# Fitting an antibody around a lone tryptophan

A lone tryptophan marked this binding site, with an aspartate-rich loop on one side and a run of small residues leading to a valine on the other. The target was a DUF4388 domain-containing protein from Rhodobacterales, and the binder was an antibody Fv. All structures and outcomes came from computation, and none was measured at the bench.

Target sequence: MPVDLFDDQTAGLESPPTRIFEITPDDGTDLPFVTRALNAATSGEVRITTLGGDTATLYVAAGAVIPIRASRVWATGTVASGLRGLL

Starting antibody: VH: QVQLQQSGPRLVRPSQTLSLTCAISGDSVSSKYAWWSWIRQSPSRGLEWLGRTRLNSEVKNYYAVSVKSRITVNPDTSRNQFTLQLNSVTPEDTALYYCARSGDDSTGGTGFGYWGQGTLVTVSS VL: QSALTQPASVSGSPGQSITISCTGTSSDVANLDVVSWYQQHPDKAPKVLLYDVSKRPSGVSSRFSGSKSGNTASLTISGLQAEDQADYHCSSPAKGSTYVFGGGTKLTVL

In silico complex, binder last:
């Protein structure tokens, strides 16, 4: 286990993510965690519901990190693949 | 105008594989927006969604838990169609089978905006 | 037991308004965030009337409207006509990016 020189710091929403999970888009179920950001392996539309309750489609360029508090990623309307949630 | 035309056998023996085909006109099975589903209807269970496929850069499938171990739905770009294979059928699989399209916000959104004509499949010895 | 519950039948007279309910009964359809409605005449495939709760595709009469309150979606048919006599089904996405249908409602026009 490498030493963490910042383990005595309180993380905030702008802190570098320390956790990652694979997103399987799902029309019927919320994500297991509200994200701090999204990442995709391929470019395209990603349809999400945000923590604030908005449902809309955003475009994610491949490899980009988009800071957004997503609560659901929809299978319908999402064409980008290889989606990851950062926490 | 999208149209879905079904074909396949109407009688299947128990333990065999039920295979149906849905030919697509007015759209491509490889449309990155469209999901292609199979849905069946019986007097005892009503409408029952079985599974769906979408071909984008790769095939993505979702299947109902009740049939997940026995079902395959495949797109076929060369014939612009998609297929249902349901293995190890029993008389409980007797139903009217439909293919359907979803995923277009103007015609159905998460719902099924286009349906095939239906194929009655009887599973009987 | 269906994850979506509909009344088995409803009836009305020409010109009346009627409402058909669709209630989520399982965590698999949590909150009933989106619902679609289908009309099915005898020996015909279902036809979408409404999707995403209240959106109406082109060619569907404005007499059909949809709403949602809590865990219950509603289809309202105003100005009931003889040709509205049919079966009506609701559907929703469910857990695991699957779909479920309600048991269906037979509408009789007297």
């Amino acid at each position: 286990m490498p030493v963490d020189l910042f383990d005595d710091q309180t993380a905030g929403l702008e802190s570098p993510p320390t956790r990652i999970f694979e997103i399987t888009p799902d029309d019927g179920t919320d994500l297991p965690f509200v994200t701090r950001a999204l990442n995709a392996a391929t470019s395209g539309e990603v349809r999400i519901t945000t923590l604030g309750g908005d449902t809309a489609t955003l475009y994610v360029a491949a490899g980009a990190v988009i800071p957004i508090r997503a609560s659901r990623v929809w299978a319908t309307g999402t064409v980008a693949s290889g989606l990851r949630g950062l926490l | 105008q999208v149209q879905l035309q079904q074909s396949g056998p109407r009688l299947v023996r128990p333990s065999q594989t039920l295979s149906l085909t849905c030919a697509i006109s007015g759209d491509s099975v490889s449309s990155k927006y469209a999901w292609w589903s199979w849905i069946r209807q019986s007097p005892s269970r009503g409408l029952e969604w079985l599974g769906r496929t979408r071909l984008n850069s790769e095939v993505k499938n979702y299947y109902a838990v009740s049939v997940k171990s026995r079902i395959t739905v495949n797109p076929d770009t060369s014939r612009n169609q998609f297929t249902l294979q349901l293995n190890s059928v029993t008389p409980e699989d007797t139903a009217l089978y439909y293919c359907a399209r979803s995923g277009d916000d103007s015609t159905g959104g998460t719902g099924f905006g286009y349906w095939g004509q239906g194929t009655l499949v009887t599973v009987s010895s | 037991q269906s994850a979506l519950t509909q009344p088995a039948s409803v009836s009305g007279s020409p010109g009346q308004s009627i409402t058909i309910s669709c209630t989520g009964t399982s965590s698999d359809v949590a909150n009933l965030d989106v619902v679609s409605w289908y009309q099915q005449h005898p020996d015909k495939a279902p036809k979408v009337l409404l999707y995403d709760v209240s959106k109406r595709p082109s060619g569907v009469s404005s007499r059909f409207s949809g709403s949602k309150s809590g865990n219950t979606a509603s289809l309202t048919i105003s100005g009931l006509q003889a040709e509205d006599q049919a079966d009506y089904h609701c559907s929703s996405p469910a857990k695991g990016s699957t779909y479920v249908f309600g048991g269906g409602t037979k509408l009789t026009v007297l």

Numbering ran sequentially along each chain. Each mutant was compared with the parent sequence, meaning the best design up to that point, and only one that ranked higher was carried forward.

## The two CDR3 loops

The first mutant, VH G103L + VL G96A, ranked lower. VH Gly103 had grazed target Thr76, and the VL Gly96 backbone had hydrogen-bonded to target Asp26. Glycine allows turns that other residues resist, but no reliable pose emerged to test that explanation.

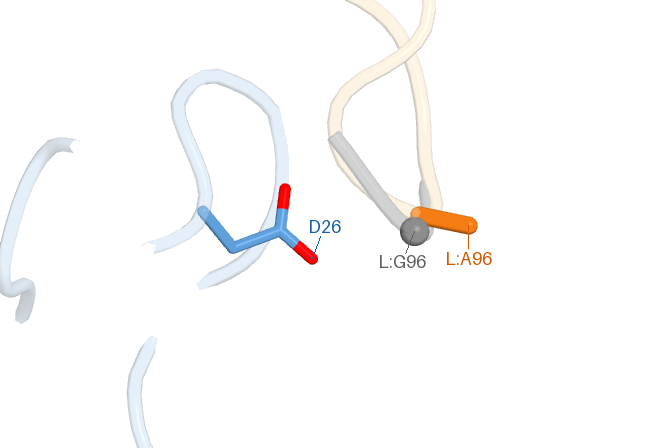
VL G96A near target Asp26, with the old side chain gray, the new one orange and target residues blue. These views use one predicted model apiece and draw its polar contacts as dashes; some don't hold up in repeat predictions, and the text doesn't count them.

Predicted affinity fell with VH G109A + VL Y99V. VH Gly109 had brushed target Thr76, while VL Tyr99 had made a hydrogen bond to target Asp27 that a valine side chain could not supply. The new arrangement was uncertain.

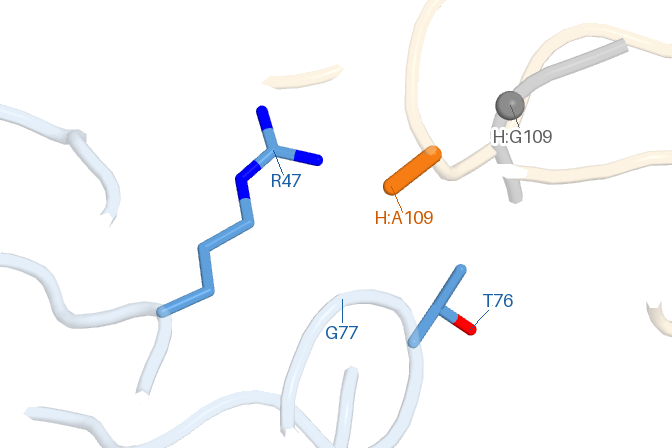
VH G109A near target Arg47, Thr76 and Gly77.

## The VH face at target Ala75 and Val79

VH W35F+N56L ranked far higher and became the parent sequence. In CDR-H1, Trp35 had rested on target Ala75, and the smaller phenylalanine reached Thr76 as well. In CDR-H2, Leu56 traded asparagine's hydrogen bond to the target Val79 backbone for packing against that residue. A better nonpolar fit plausibly outweighed the loss of VH Tyr62's hydrogen bond to target Pro25, though neither substitution was tested alone.

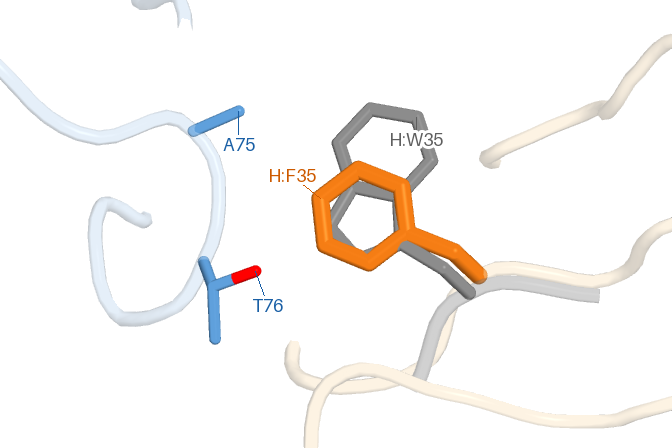
VH W35F beside target Ala75 and Thr76.

With VH L56M + VL P93Y, predicted affinity fell steeply. The leucine against target Val79 became a more flexible chain, and the compact CDR-L3 proline against target Asp27 became a bulky ring. The complex could not be placed with confidence.

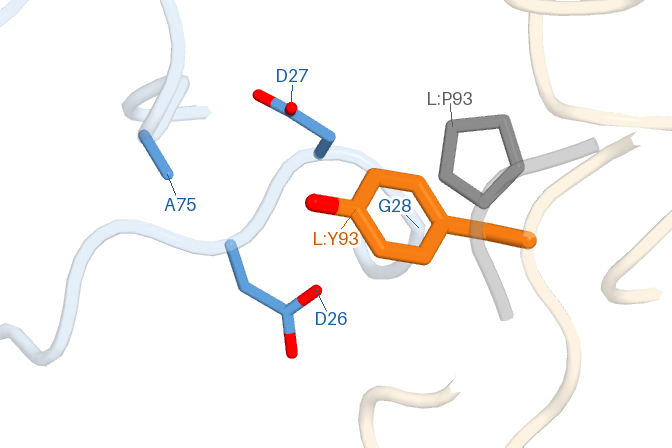
VL P93Y laid onto the parent's pose, near target Asp26, Asp27, Gly28 and Ala75.

Next came VH L56D+G109T, which ranked far lower. No dependable structure resulted, but a charge probably suited target Val79 poorly, and threonine added a branched side chain where glycine had skimmed target Thr76.

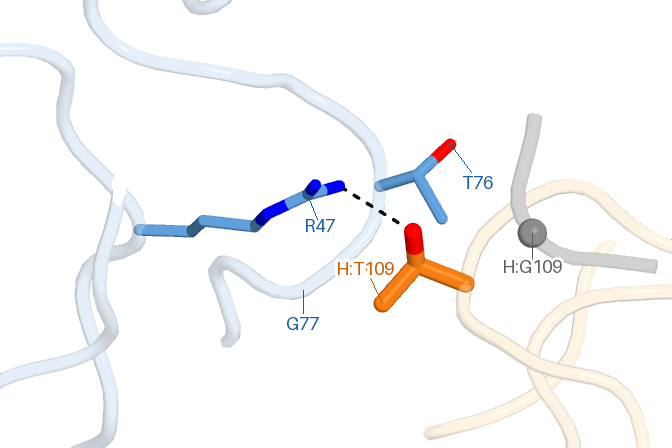
VH G109T near target Arg47, Thr76 and Gly77.

## Charges around the acidic loop

VH R52N + VL K95D lowered predicted affinity. VH Arg52, initially paired with target Asp27, by now only grazed Ala75, and asparagine held no lasting contact. On VL, light contact shifted from target Asp26 and Thr29 to Gly28 and Thr29. These weak contacts explained little, although removing two positive charges and adding a negative one near an acidic loop may have hurt.

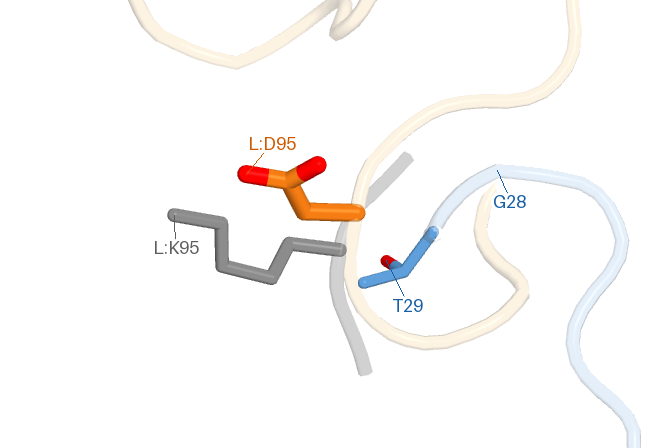
VL K95D beside target Gly28 and Thr29.

The ranking hardly moved for VL D33N+G96A, so the parent sequence stayed. VL Asn33 gave up a salt bridge to target Arg72 but also escaped the like charge of target Asp30, perhaps an even trade. VL Ala96 lost the backbone hydrogen bond to target Asp26.

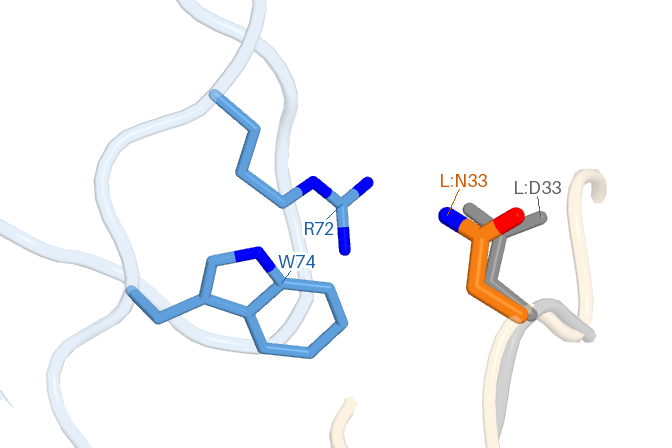
VL D33N beside target Arg72 and Trp74.

## Target Val79 and the CDR-H3 glycines

A large fall in predicted affinity followed VH L56G+G109D. Glycine removed the side chain that had covered target Val79, and aspartate put a charge at a position near target Thr76. The binding geometry remained unresolved.

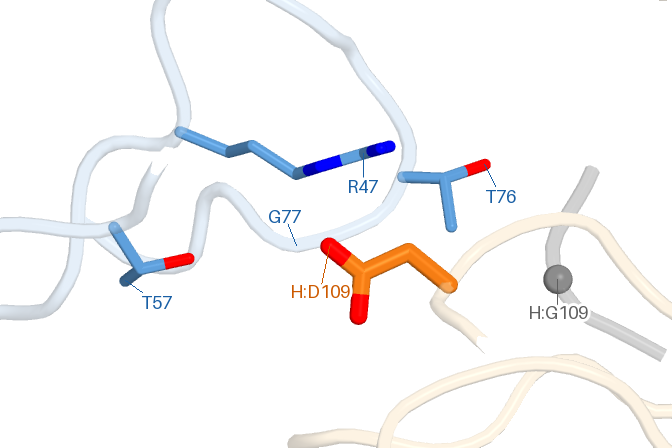
VH G109D near target Arg47, Thr57, Thr76 and Gly77.

VH L56Y+G103L ranked much lower. Tyrosine still lay against target Val79, but VH Leu103 found no steady partner. VH Phe35 lost target Thr76, and VH Thr110 lost target Asp27 and Trp74, suggesting that the added bulk had displaced its neighbours.

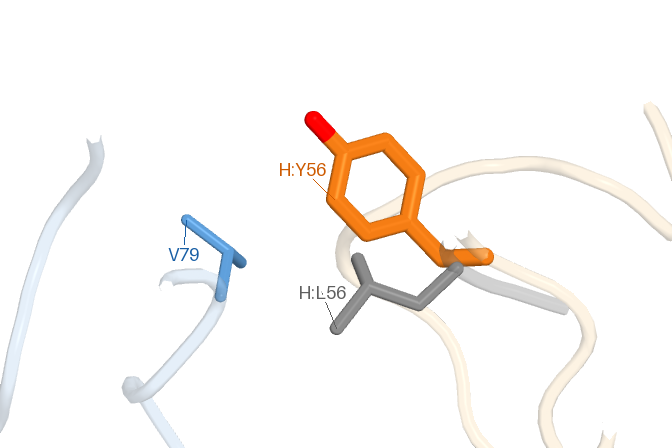
VH L56Y against target Val79.

For VH K32M+G109Y, predicted affinity fell sharply. Lys32 in CDR-H1 had leaned on target Val79, and the new contacts could not be trusted. Every mutant replacing VH Gly109 had now ranked lower, hinting that the loop needed glycine there, although each carried a second substitution.

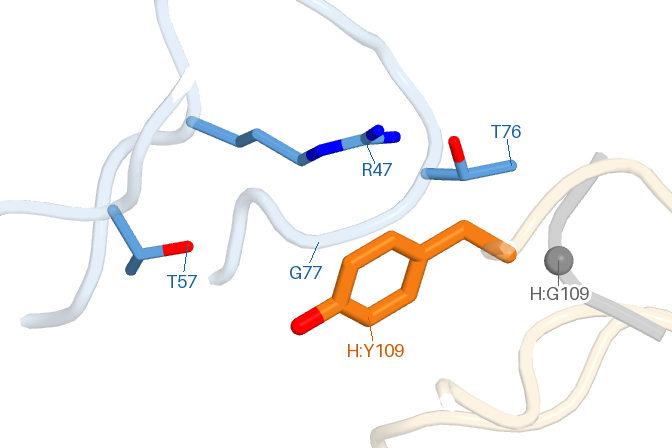
VH G109Y near target Arg47, Thr57, Thr76 and Gly77.

## From target Trp74 to Asp26

Predicted affinity rose with VL V34A+S97H, which became the parent sequence. VL Ala34 kept valine's contact with target Trp74, and VL Asp33 now met the ring too, perhaps because alanine left more room. VL Asp52 gained a salt bridge to target Arg47. In CDR-L3, His97 settled against target Thr24 and Asp26, while positions 96 and 97 lost their backbone hydrogen bonds to that aspartate.

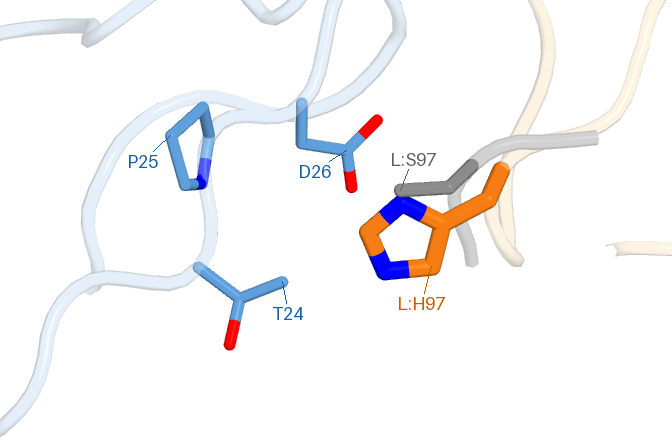
VL S97H beside target Thr24, Pro25 and Asp26.

The mutant VH G103N + VL N31D+P93N ranked far lower. VL Asn31 had hydrogen-bonded to target Asp30, so an aspartate there risked repulsion. The proline against target Asp27 and the glycine near target Thr76 went too, and without a credible pose the cause stayed open.

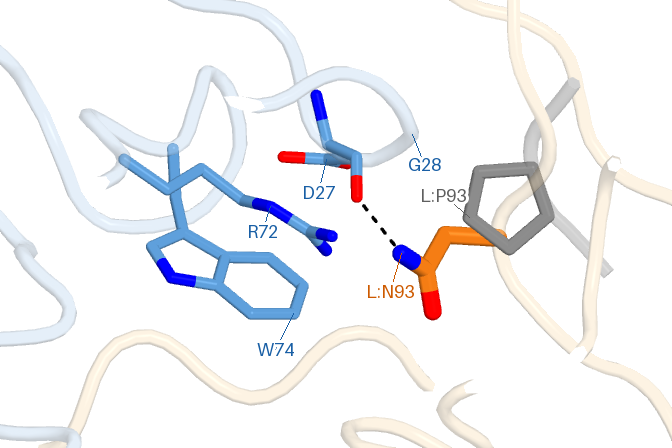
VL P93N near target Asp27, Gly28, Arg72 and Trp74.

VH K32R+G108A + VL H97N left predicted affinity about level and was not kept. Arginine preserved lysine's contact with target Val79, and VH position 108 had no steady contact either way. VL Asn97 gave up target Thr24 but stayed against Asp26 and hydrogen-bonded to it and to Pro25.

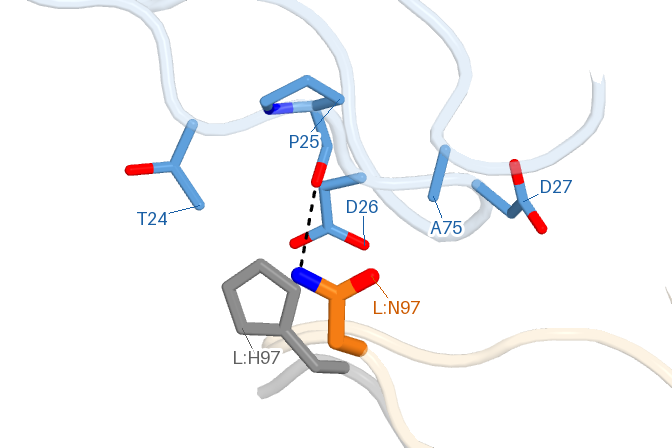
VL H97N among target Thr24, Pro25, Asp26, Asp27 and Ala75.

With VH G103L + VL H97S, the design ranked much lower. Serine merely brushed target Pro25 and Asp26, giving up histidine's packing. VH Leu103 again found no partner, and VH Thr110 again lost target Asp27, consistent with a disturbed CDR-H3.

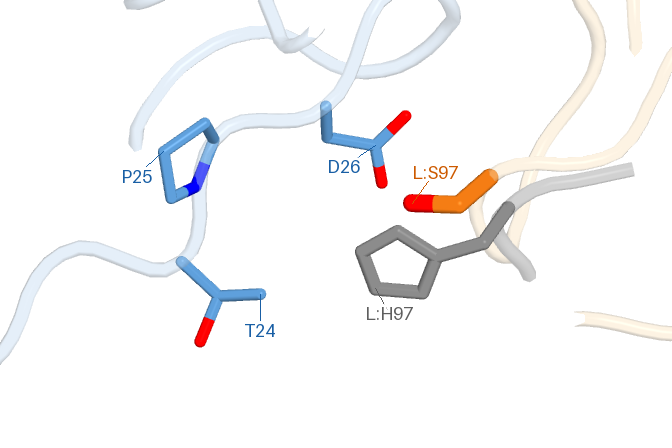
VL H97S beside target Thr24, Pro25 and Asp26.

Predicted affinity fell a long way for VH K32P+T110D. Proline scarcely reached target Val79, where lysine had rested. VH Thr110 had nestled among target Asp27, Trp74 and Thr76, whereas aspartate kept only the Thr76 packing and brought its charge close to Asp27, a likely source of repulsion.

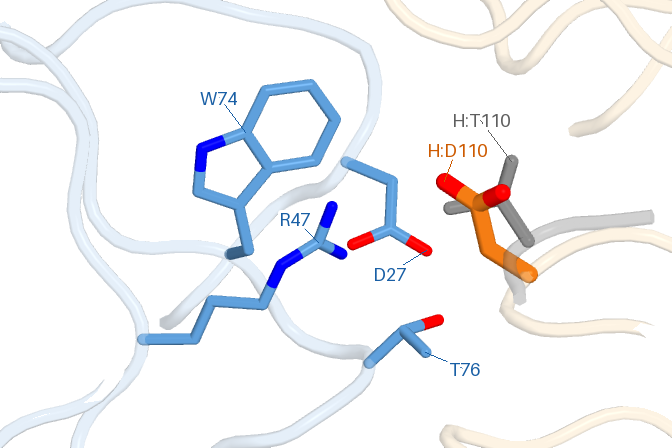
VH T110D among target Asp27, Arg47, Trp74 and Thr76.

VH S31N + VL D33E+H97N ranked higher and took over as the parent sequence. VH position 31 had no steady target contact before or after. VL Glu33 stayed against target Trp74 without aspartate's salt bridge to Arg72. VL Asn97 exchanged contact with target Thr24 for hydrogen bonds to Pro25 and Asp26. Nearby, VL Gly96 regained its bond to target Asp26 and VL Lys95 met Thr29, though VL Tyr99 lost its bond to Asp27. Since H97N had also appeared in a level mutant, it could not take the credit alone.

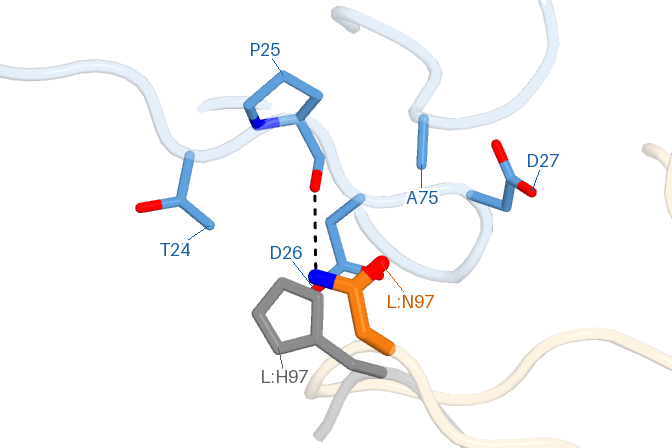
VL H97N beside target Thr24, Pro25, Asp26, Asp27 and Ala75.

## The VH edge at target Glu45 and Thr78

VH Y33V+R54K brought a steep fall in predicted affinity. VH Tyr33 had lain across target Glu45 and Val79 and hydrogen-bonded to the glutamate, while valine only grazed Val79. Lysine kept arginine's charge but lost its hydrogen bond to the target Thr78 backbone. VH Phe35 and Leu56 also lost packing.

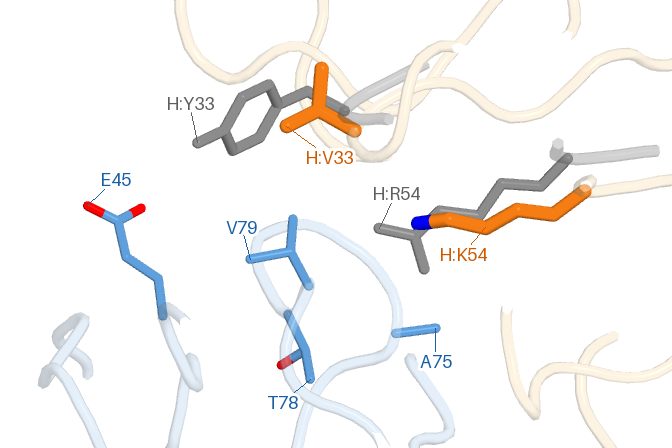
VH Y33V+R54K near target Glu45, Ala75, Thr78 and Val79.

VH R54T + VL N97H ranked far below the parent sequence. The short threonine lost the bond to target Thr78 and held no other steady contact. Histidine recovered target Thr24, but CDR-L3 lost its hydrogen bonds to target Pro25 and Asp26. Either loss could have contributed.

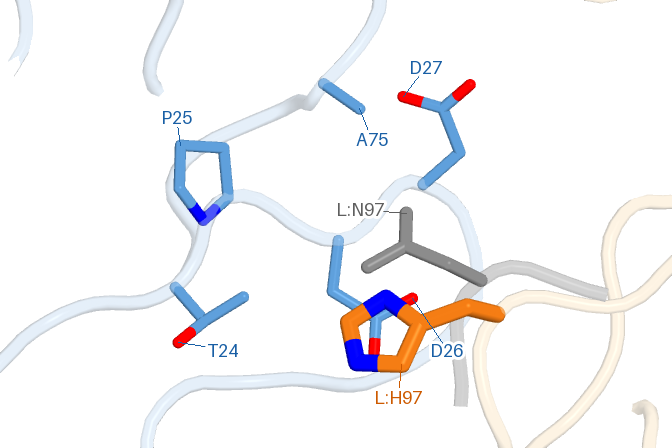
VL N97H among target Thr24, Pro25, Asp26, Asp27 and Ala75.

## The whole interface

The best design carried VH S31N+W35F+N56L and VL D33E+V34A+S97N. It ranked far higher than the start, and its interface was predicted with confidence.

Final antibody: VH: QVQLQQSGPRLVRPSQTLSLTCAISGDSVSNKYAFWSWIRQSPSRGLEWLGRTRLLSEVKNYYAVSVKSRITVNPDTSRNQFTLQLNSVTPEDTALYYCARSGDDSTGGTGFGYWGQGTLVTVSS VL: QSALTQPASVSGSPGQSITISCTGTSSDVANLEAVSWYQQHPDKAPKVLLYDVSKRPSGVSSRFSGSKSGNTASLTISGLQAEDQADYHCSSPAKGNTYVFGGGTKLTVL

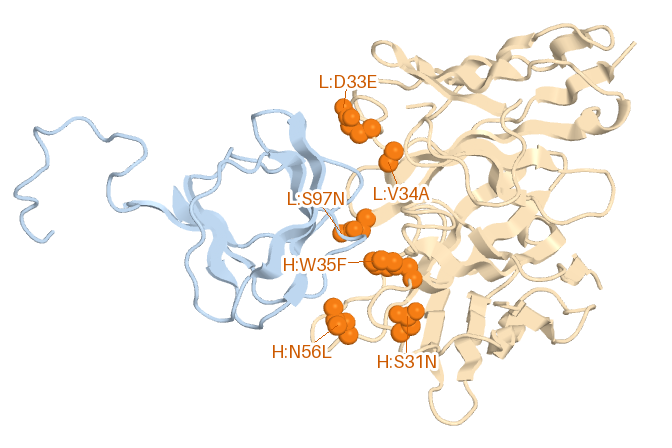
The final complex, with the target pale blue, the binder pale orange and side chains that differ from the start as orange spheres.

So what did this target want? On VH, the predictions favored a largely nonpolar cover for target Val79, built from Leu56, Tyr33 and a long side chain at position 32. They also favored Phe35 against target Ala75 and Thr76, Arg54 reaching the target Thr78 backbone, and an uncharged Thr110 between target Asp27 and Trp74.

On VL, they favored Glu33 and a small Ala34 against target Trp74, with Asp52 pairing with target Arg47. The acidic loop was best met by a compact Pro93, a positive Lys95 and hydrogen bonds from Gly96 and Asn97.

Substitutions always came in groups, so these preferences remained inferences. With that caution, the predictions argued against new negative charges near the target's aspartates, against shortening VH Tyr33 or Arg54, and against adding side chains at VH Gly103 or Gly109.